The starting design is a 79-residue minibinder against a CopG family ribbon-helix-helix protein from a Thorarchaeota archaeon. It lays its first helix across the target's strands, with its own first and third strands alongside. All structures and effects on binding here are computed, and none has been tested by experiment.

Target sequence: MAIVAVSMPDSDLNELEKMQTDGGFSSRSEVVRHALQSLIAEQRTLELASGDITAVFTVIYSERGKNDQCDQVQHDYSRMVAAVMHAHATDGGCVEVMLVKGAASGVREFLNRLRTQRQVIRVQVSLVGAQ

Starting binder sequence: GREVLFLSADIRSESGSRPLLERRVVAPSPAAPEFIRAAQAILVEVNRFMEAARARGDRILSIDLSARIRPLRPGEPDN

Predicted complex (target, then binder):
Amino acid sequence: MAIVAVSMPDSDLNELEKMQTDGGFSSRSEVVRHALQSLIAEQRTLELASGDITAVFTVIYSERGKNDQCDQVQHDYSRMVAAVMHAHATDGGCVEVMLVKGAASGVREFLNRLRTQRQVIRVQVSLVGAQ
Amino acid sequence: GREVLFLSADIRSESGSRPLLERRVVAPSPAAPEFIRAAQAILVEVNRFMEAARARGDRILSIDLSARIRPLRPGEPDN
């Protein structure tokens, strides 16, 4: 068993402690382990997908917003983006929710390209119609 | 303060079929889980409509998505 120290904003720590209490977890480490396993399961499901798939991407950009590299990534994969909903936060950041359709390998490429962009804080992915 | 988000999708098809896709969401920001979940739900319904239209030979002419935001007013209801 390994012991790892992590730093996080106080707001994240407060939410972690609230989840422990409300969810009946015996420790903060237990909450973190469950969260990690949920993320691993999500990524595994996408990795095992084959053929043509439909996914919903939620992309959260930093308060500096999109830059030229982010714009280029979206241009490079525009053929698989069927719909986009865009919302601006008052602090200058933004959120995009995209309906993505294409070959599973292409969808994975797009996801990976987005996640490596500096201005992208988080990308959540949901497969549509997967069980 | 909190904000009120109005989300909609307007889909036009050759047959004239047109789903009612609207949501009102109160959230601290567009990045909040409440907004993200609502936007995801709308796009899932857009996809369902597209798939059903294609299965019946109905062509989708346009998909128009809207998100509008304003501050929540005193006394205005939450979600």
């Amino acid at each position: 068993m390994a012991i790892v120290a992590v730093s996080m904003p106080d707001s994240d720590l407060n939410e972690l402690e609230k989840m422990q209490t409300d969810g009946g977890f015996s420790s903060r480490s237990e909450v973190v382990r469950h969260a990690l396993q949920s993320l691993i399961a999500e990524q595994r499901t996408l990795e095992l997908a084959s053929g043509d798939i439909t996914a919903v991407f939620t992309v959260i950009y930093s308060e500096r917003g999109k830059n030229d590299q982010c714009d280029q990534v979206q241009h490079d994969y525009s053929r698989m983006v069927a719909a986009v909903m865009h919302a601006h936060a008052t602090d200058g950041g933004c959120v995009e929710v995209m309906l993505v359709k294409g070959a599973a390998s292409g969808v994975r490429e797009f996801l990976n390209r987005l996640r490596t962009q500096r201005q992208v804080i988080r990308v959540q992915v949901s497969l549509v119609g997967a069980q | 303060g909190r904000e009120v988000l109005f989300l909609s999708a307007d889909i036009r098809s050759e047959s004239g079929s047109r789903p009612l896709l609207e949501r009102r969401v109160v959230a601290p920001s567009p990045a909040a889980p409440e907004f993200i979940r609502a936007a995801q739900a709308i796009l899932v319904e857009v996809n369902r409509f597209m798939e059903a239209a294609r299965a019946r030979g109905d062509r989708i002419l346009s998909i128009d998505l809207s998100a509008r935001i304003r501050p929540l007013r005193p006394g205005e209801p939450d979600n």

Along that helix, binder F35, I36, A39 and L43 rest on target A87, T58, V97 and L99, respectively. Binder Q40 hydrogen-bonds to target T58, while binder N47, E51 and R54 gather near target K101. From the strands, binder L7, L65 and A67 meet target M85.

Every substitution is made in the binder. Each mutant is compared with the template, the best design so far, which is initially the starting design.

Q: Binder L65, in the third strand, packs against target A83, V84 and M85. Is the binder predicted to attach better after L65F?

A: No, it is predicted to attach far less well. Phenylalanine touches the same residues, and binder I42 now reaches target M85. The contacts do not explain the loss, but the rigid ring may be too bulky here.

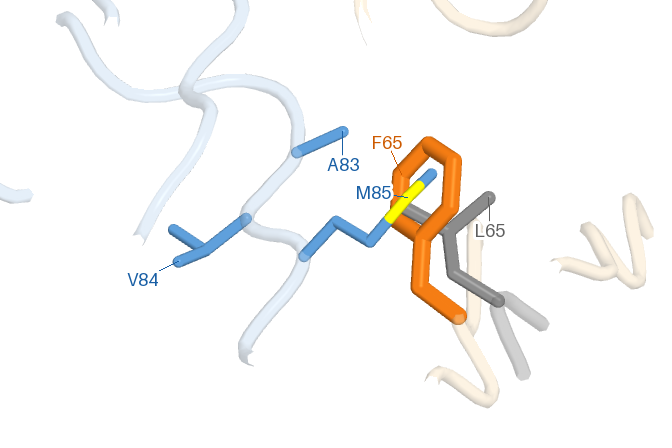
L65F beside target A83, V84 and M85, with the old side chain gray, the new one orange and target residues blue. These views use one predicted model apiece and draw its polar contacts as dashes; the discussion ignores those that don't recur across predictions.

Q: Binder I69, further along that strand, only grazes target H88. What is the likely effect of I69L?

A: Likely a loss in binding. Leucine grazes the same histidine, so the contacts offer no explanation. Isoleucine branches next to the backbone, a shape that may suit this strand better.

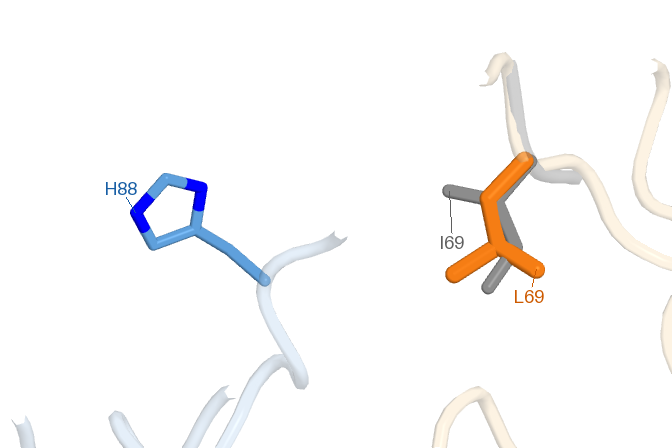
I69L beside target H88.

Q: Binder P30, in a loop, rests on target A89, and helical I36 on target T58. With P30N and I36Y swapped in, does the modelled binder hold on any differently?

A: Yes, it is predicted to lose much of its hold. Asparagine makes no lasting contact, while tyrosine spreads over target T58, I60 and V95. Losing proline's rigidity or crowding in a ring could be responsible; the pair cannot be separated.

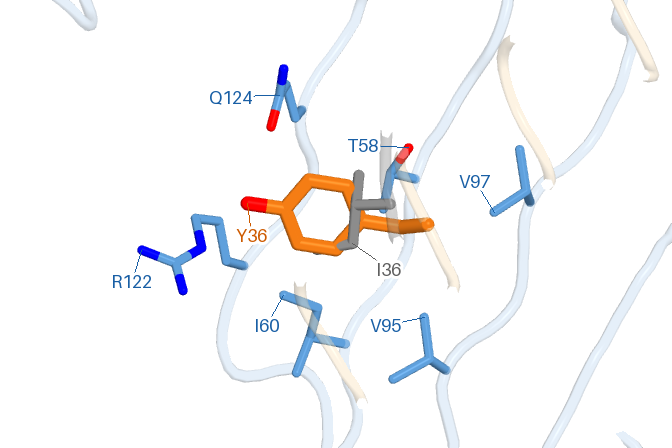
I36Y among target T58, I60 and V95.

Q: Binder R54, on the first helix, lies close to target K101. Would R54A make a stronger or a weaker candidate?

A: Stronger, the prediction says. Alanine makes no steady contact with the target, and binder I42 picks up target M85. Arginine and lysine are both positive, so the gain probably comes from removing repulsion. This mutant becomes the template.

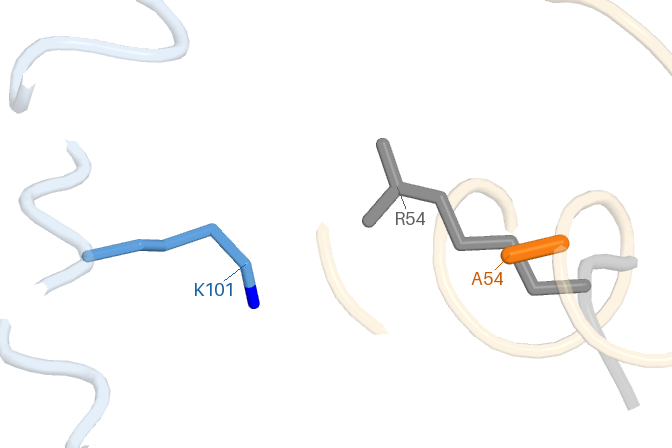
R54A near target K101.

Q: Binder I36 sits on target T58, and binder M50, later in the helix, on target A82. Do I36N and M50F together favour binding or disfavour it?

A: They strongly disfavour it in the model. Asparagine keeps target T58 and hydrogen-bonds to target Q124, while phenylalanine adds target L99; binder P30 loses a contact with target A87. Burying a polar group or fitting a stiff ring may cost more than the new contacts return.

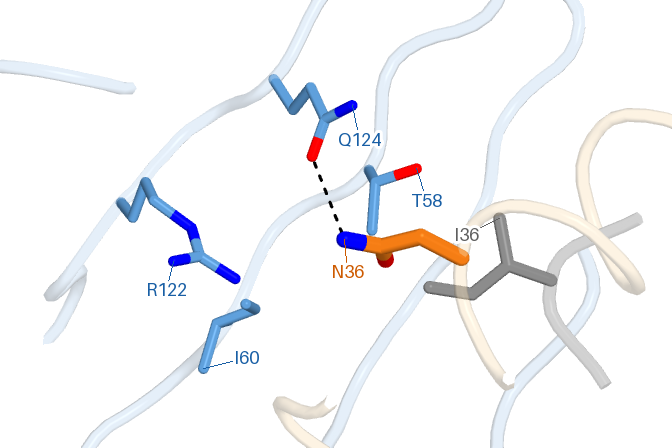
I36N near target T58 and Q124.

Q: Binder N79, the last residue of the chain, has no stable contact with the target. Is predicted binding lower or higher after N79Q?

A: Neither; the prediction is essentially the same. Glutamine also stays clear of the target, so lengthening this amide probably matters little. The template is unchanged.

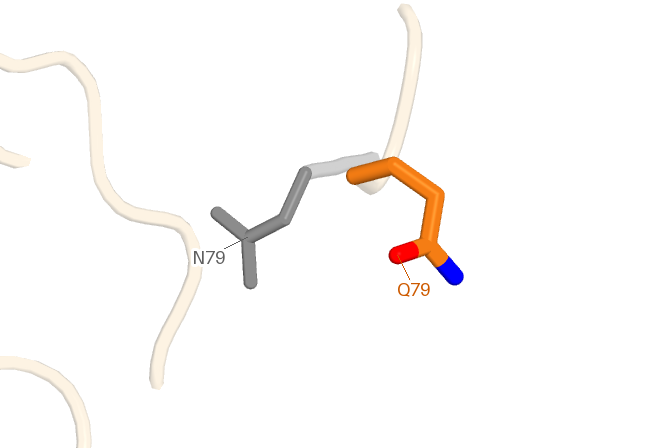
N79Q, with no target residue close enough to draw.

Q: Binder L43 lies on target V56, V97, M98 and L99, and binder L65 on target A83, V84 and M85. Should the binder attach better with L43F and L65W?

A: No, it is expected to attach far less well. The model cannot place this mutant reliably, so its contacts are unknown. The earlier L65F result casts suspicion on tryptophan's bulk, though neither substitution is isolated.

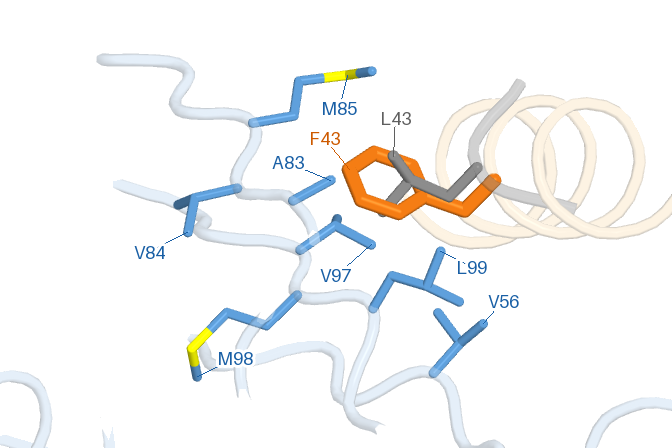
L43F with target V56, V97, M98 and L99.

Q: Binder I42, on the first helix, touches target M85. What is the likely effect of I42F?

A: Likely a large loss in binding. Phenylalanine still meets the methionine, but binder P30 loses target A87 and binder L43 loses target V56. The larger side chain may nudge the helix out of position.

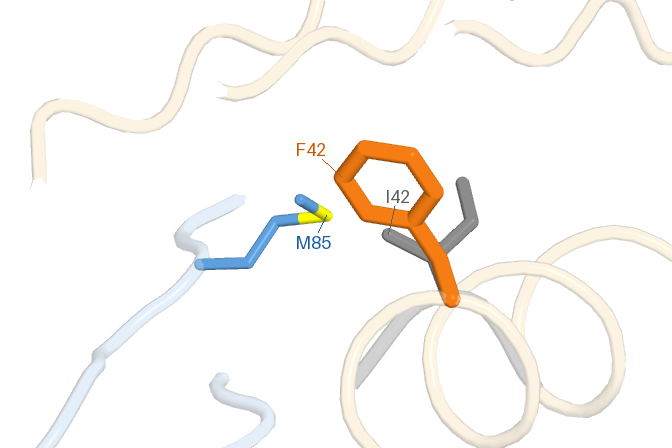
I42F beside target M85.

Q: Binder A31, at the start of the helix, packs against target I60. Does the modelled hold change with A31G?

A: Yes, the binder is predicted to lose hold. Glycine merely brushes target I60 and V95. Binder P71 gains target T90, but the P30 and L43 contacts lost with I42F disappear here too. Removing the methyl group probably sacrifices both packing and helix stability.

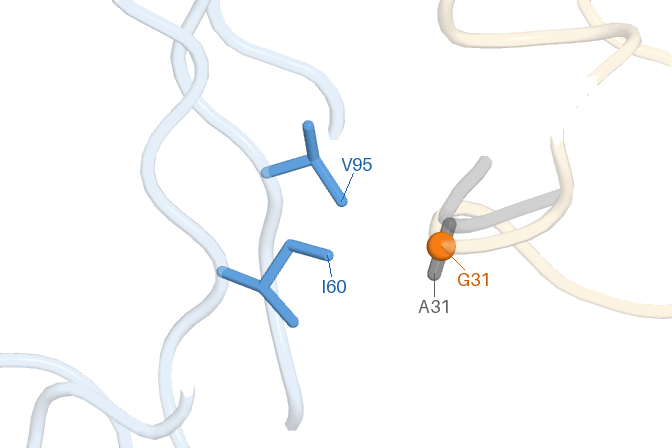
A31G near target I60 and V95.

Q: Binder L65 still rests on target A83, V84 and M85. Would L65V be a stronger or a weaker candidate?

A: Stronger, by prediction. Valine keeps those partners, while binder M50 gains target K101 and binder L43 lets go of target V56. A compact, strand-favouring side chain may let the surfaces settle together, which fits the poor showing of rings here. The template now carries R54A and L65V.

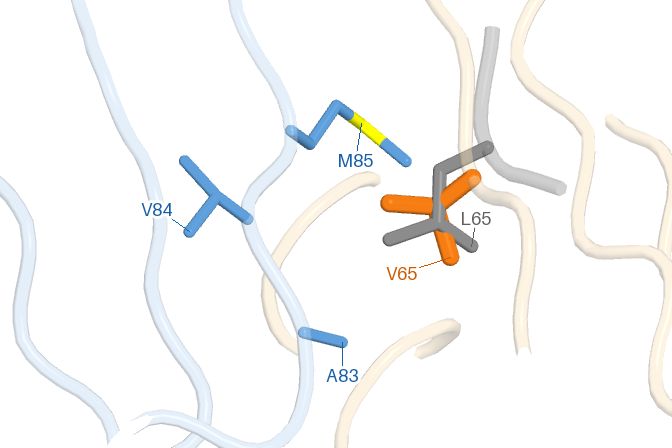
L65V beside target A83, V84 and M85.

Q: Binder I36 leans on target T58. Does I36L favour binding or disfavour it?

A: Neither, the model suggests. Leucine keeps that contact, although binder V65 slips off target V84. A similarly sized hydrophobic side chain seems to serve equally well, and the template keeps isoleucine.

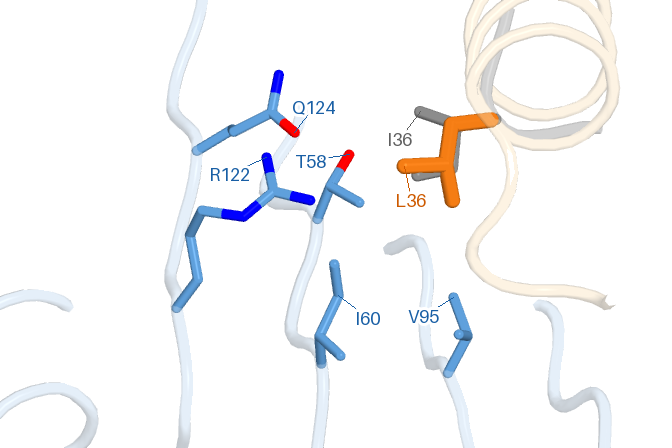
I36L near target T58, I60 and V95.

Q: Binder Q40 touches target V56 and hydrogen-bonds to target T58; binder N47 touches target L99 and hydrogen-bonds to target K101. Is predicted binding lower or higher after Q40T and N47L?

A: Much lower, as modelled. Threonine retains only target V56, and leucine packs on target T54, L99 and V128. Both hydrogen bonds vanish, as does the salt bridge from binder E51 to target K101. The extra nonpolar contact apparently cannot replace these polar links, though each substitution's share is unknown.

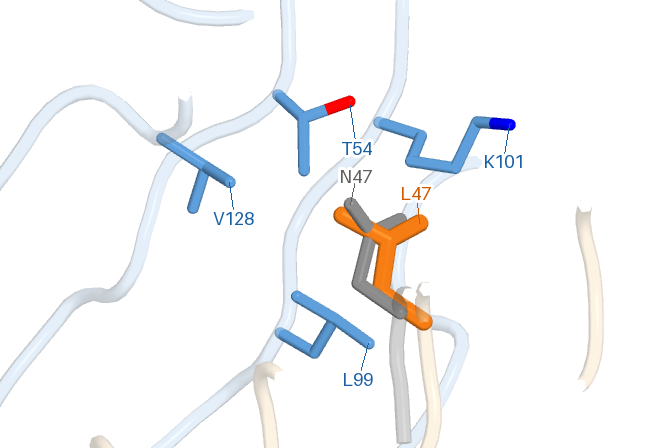
N47L among target T54, L99, K101 and V128.

Q: Binder A39, in the helix, faces target V97 and packs against it. Is attachment expected to improve with A39V?

A: No, predicted attachment is far poorer. No trustworthy binding arrangement emerges, so there are no new contacts to read. The helix may lie too close to the target here to admit valine's extra methyl groups.

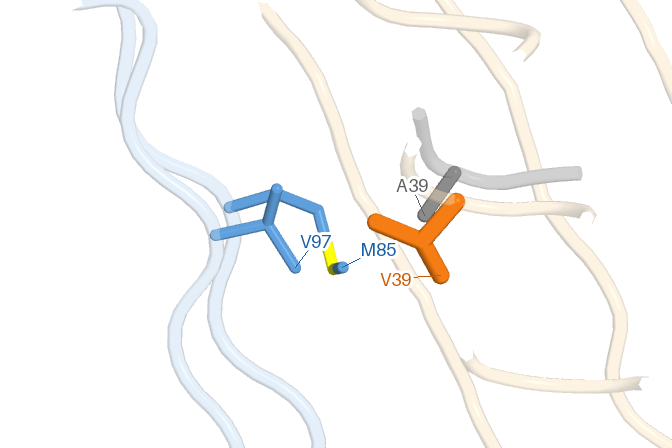
A39V with target M85 and V97.

Q: Binder E3, in the first strand, hydrogen-bonds to target T90. What is the likely effect of E3Q?

A: Likely no real change in binding. Glutamine only skims the threonine, while binder A39 gains target M85 and binder V65 loses target V84. That hydrogen bond seems dispensable, perhaps because water competes for it. The template stays as it is.

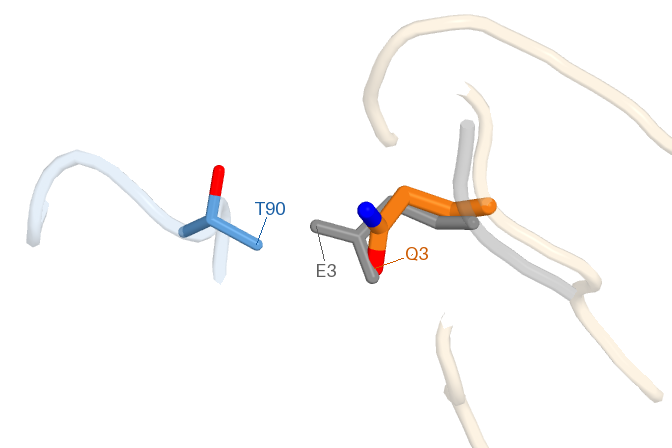
E3Q beside target T90.

Q: Binder V65 contacts target A83, V84 and M85. If we swap in V65I, does the modelled binder hold on differently?

A: Yes, its predicted hold weakens sharply. Isoleucine keeps target A83 and M85 but not V84, and binder P30 and F35 both leave target A87. Isoleucine branches as valine does, so strand preference alone cannot explain valine's advantage. Small size is the likelier reason.

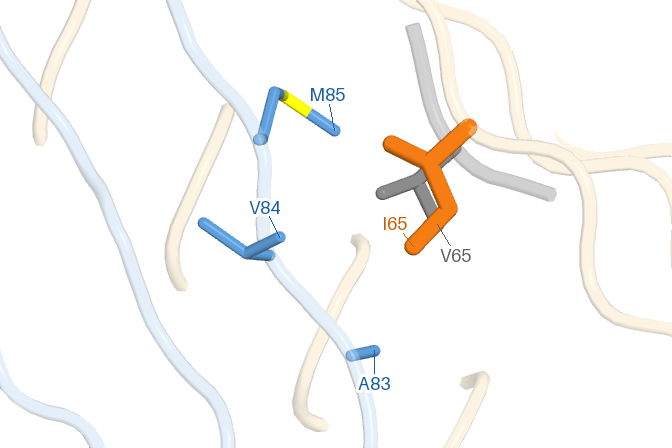
V65I beside target A83, V84 and M85.

Q: Binder L43 covers target V97, M98 and L99, and binder A67, in the third strand, meets target M85. Would L43W with A67V be a stronger or a weaker candidate?

A: Neither; the prediction is about equivalent, and the template stands. Tryptophan spans target V56, A83 to M85, V97 and L99, and hydrogen-bonds to the V97 backbone; valine adds target A87. However, binder Q40 loses its hydrogen bond to target T58, and binder E51 its salt bridge. Gains and losses may cancel.

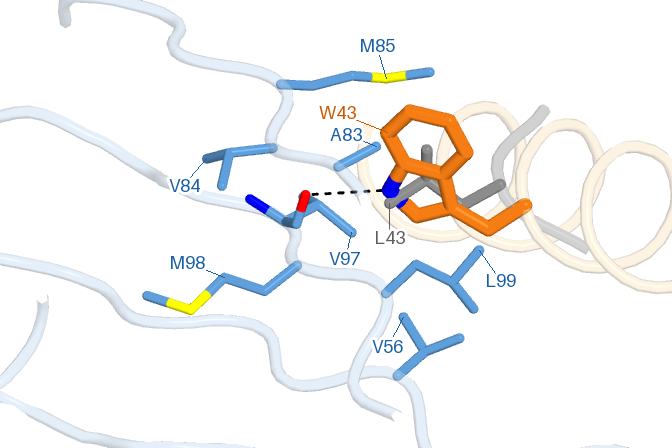
L43W among target V56, M85, V97 and L99.

Q: Binder A67 packs against target M85. Does A67T favour binding or disfavour it?

A: Neither, according to the model. Threonine trades the methionine for target H86, touching it and hydrogen-bonding to its backbone. The exchange appears even, and alanine remains in the template.

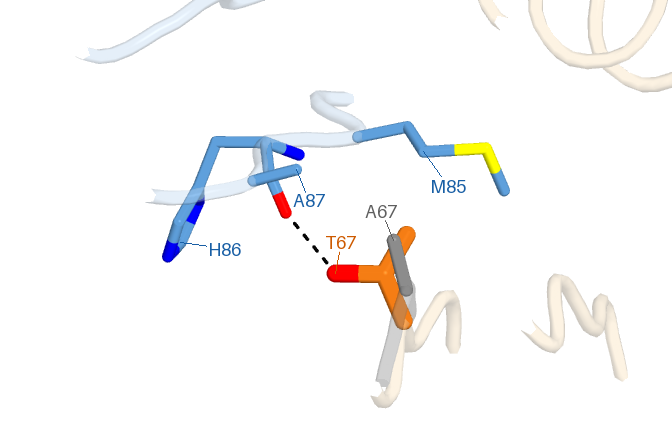
A67T near target M85, H86 and A87.

Q: Binder V46, on the helix, is only just in reach of target L99. Is predicted binding lower or higher after V46F?

A: Far lower, the model indicates. Phenylalanine packs on target A83 and L99, but binder M50 loses target A82 and K101, and binder V65 loses target V84. The ring probably makes room by displacing its neighbours.

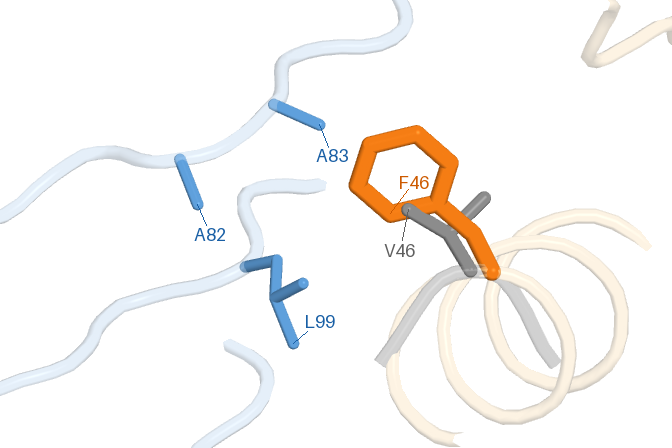
V46F among target A82, A83 and L99.

Q: Binder A32, early in the helix, has no lasting target contact, and binder S66, in the third strand, grazes target M85. Should the binder attach better with A32L and S66R?

A: Yes, it is predicted to attach better. Leucine packs on target A89 and V95, while arginine still only grazes M85. Binder F35 gains target M85 and H86, and binder I36 gains target V95, as binder P30 leaves target A87 and A89. Leucine covering a hydrophobic patch is a plausible cause, but arginine's part is untested. Both substitutions join the template.

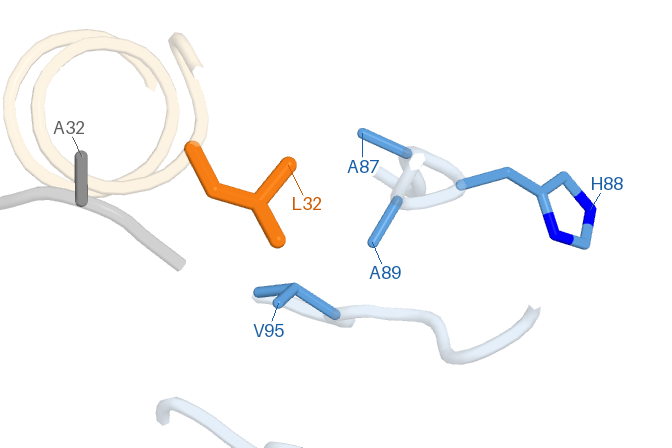
A32L near target A87, H88, A89 and V95.

The best design overall carries A32L, R54A, L65V and S66R. It is predicted to bind far better than the starting design, and its interface is modelled with confidence.

Final binder sequence: GREVLFLSADIRSESGSRPLLERRVVAPSPALPEFIRAAQAILVEVNRFMEAAAARGDRILSIDVRARIRPLRPGEPDN

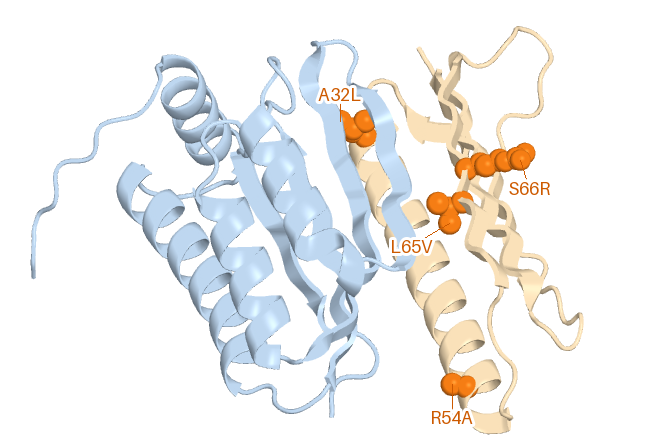
The final complex, with the target pale blue, the binder pale orange and side chains that differ from the start as orange spheres.

For this target, the predictions favour a close-fitting hydrophobic surface over its strands. Binder L7, F35, A39, I42, L43 and V65 surround target M85, while binder L43 and V46 cover target L99. At the start of the helix, they favour leucine at binder position 32 over target A89 and V95, tested only alongside S66R, with isoleucine or leucine at 36.

They also favour keeping the polar links: binder Q40 to target T58, and binder N47 and E51 to target K101. A positive side chain at binder position 54, beside that lysine, is best avoided.

Finally, the predictions favour small side chains where space seems tight: alanine at binder position 39 and valine at 65. They disfavour phenylalanine at 42, 46 and 65, glycine at 31 and leucine at 69. Added bulk appears useful only where it leaves the existing fit and polar links intact.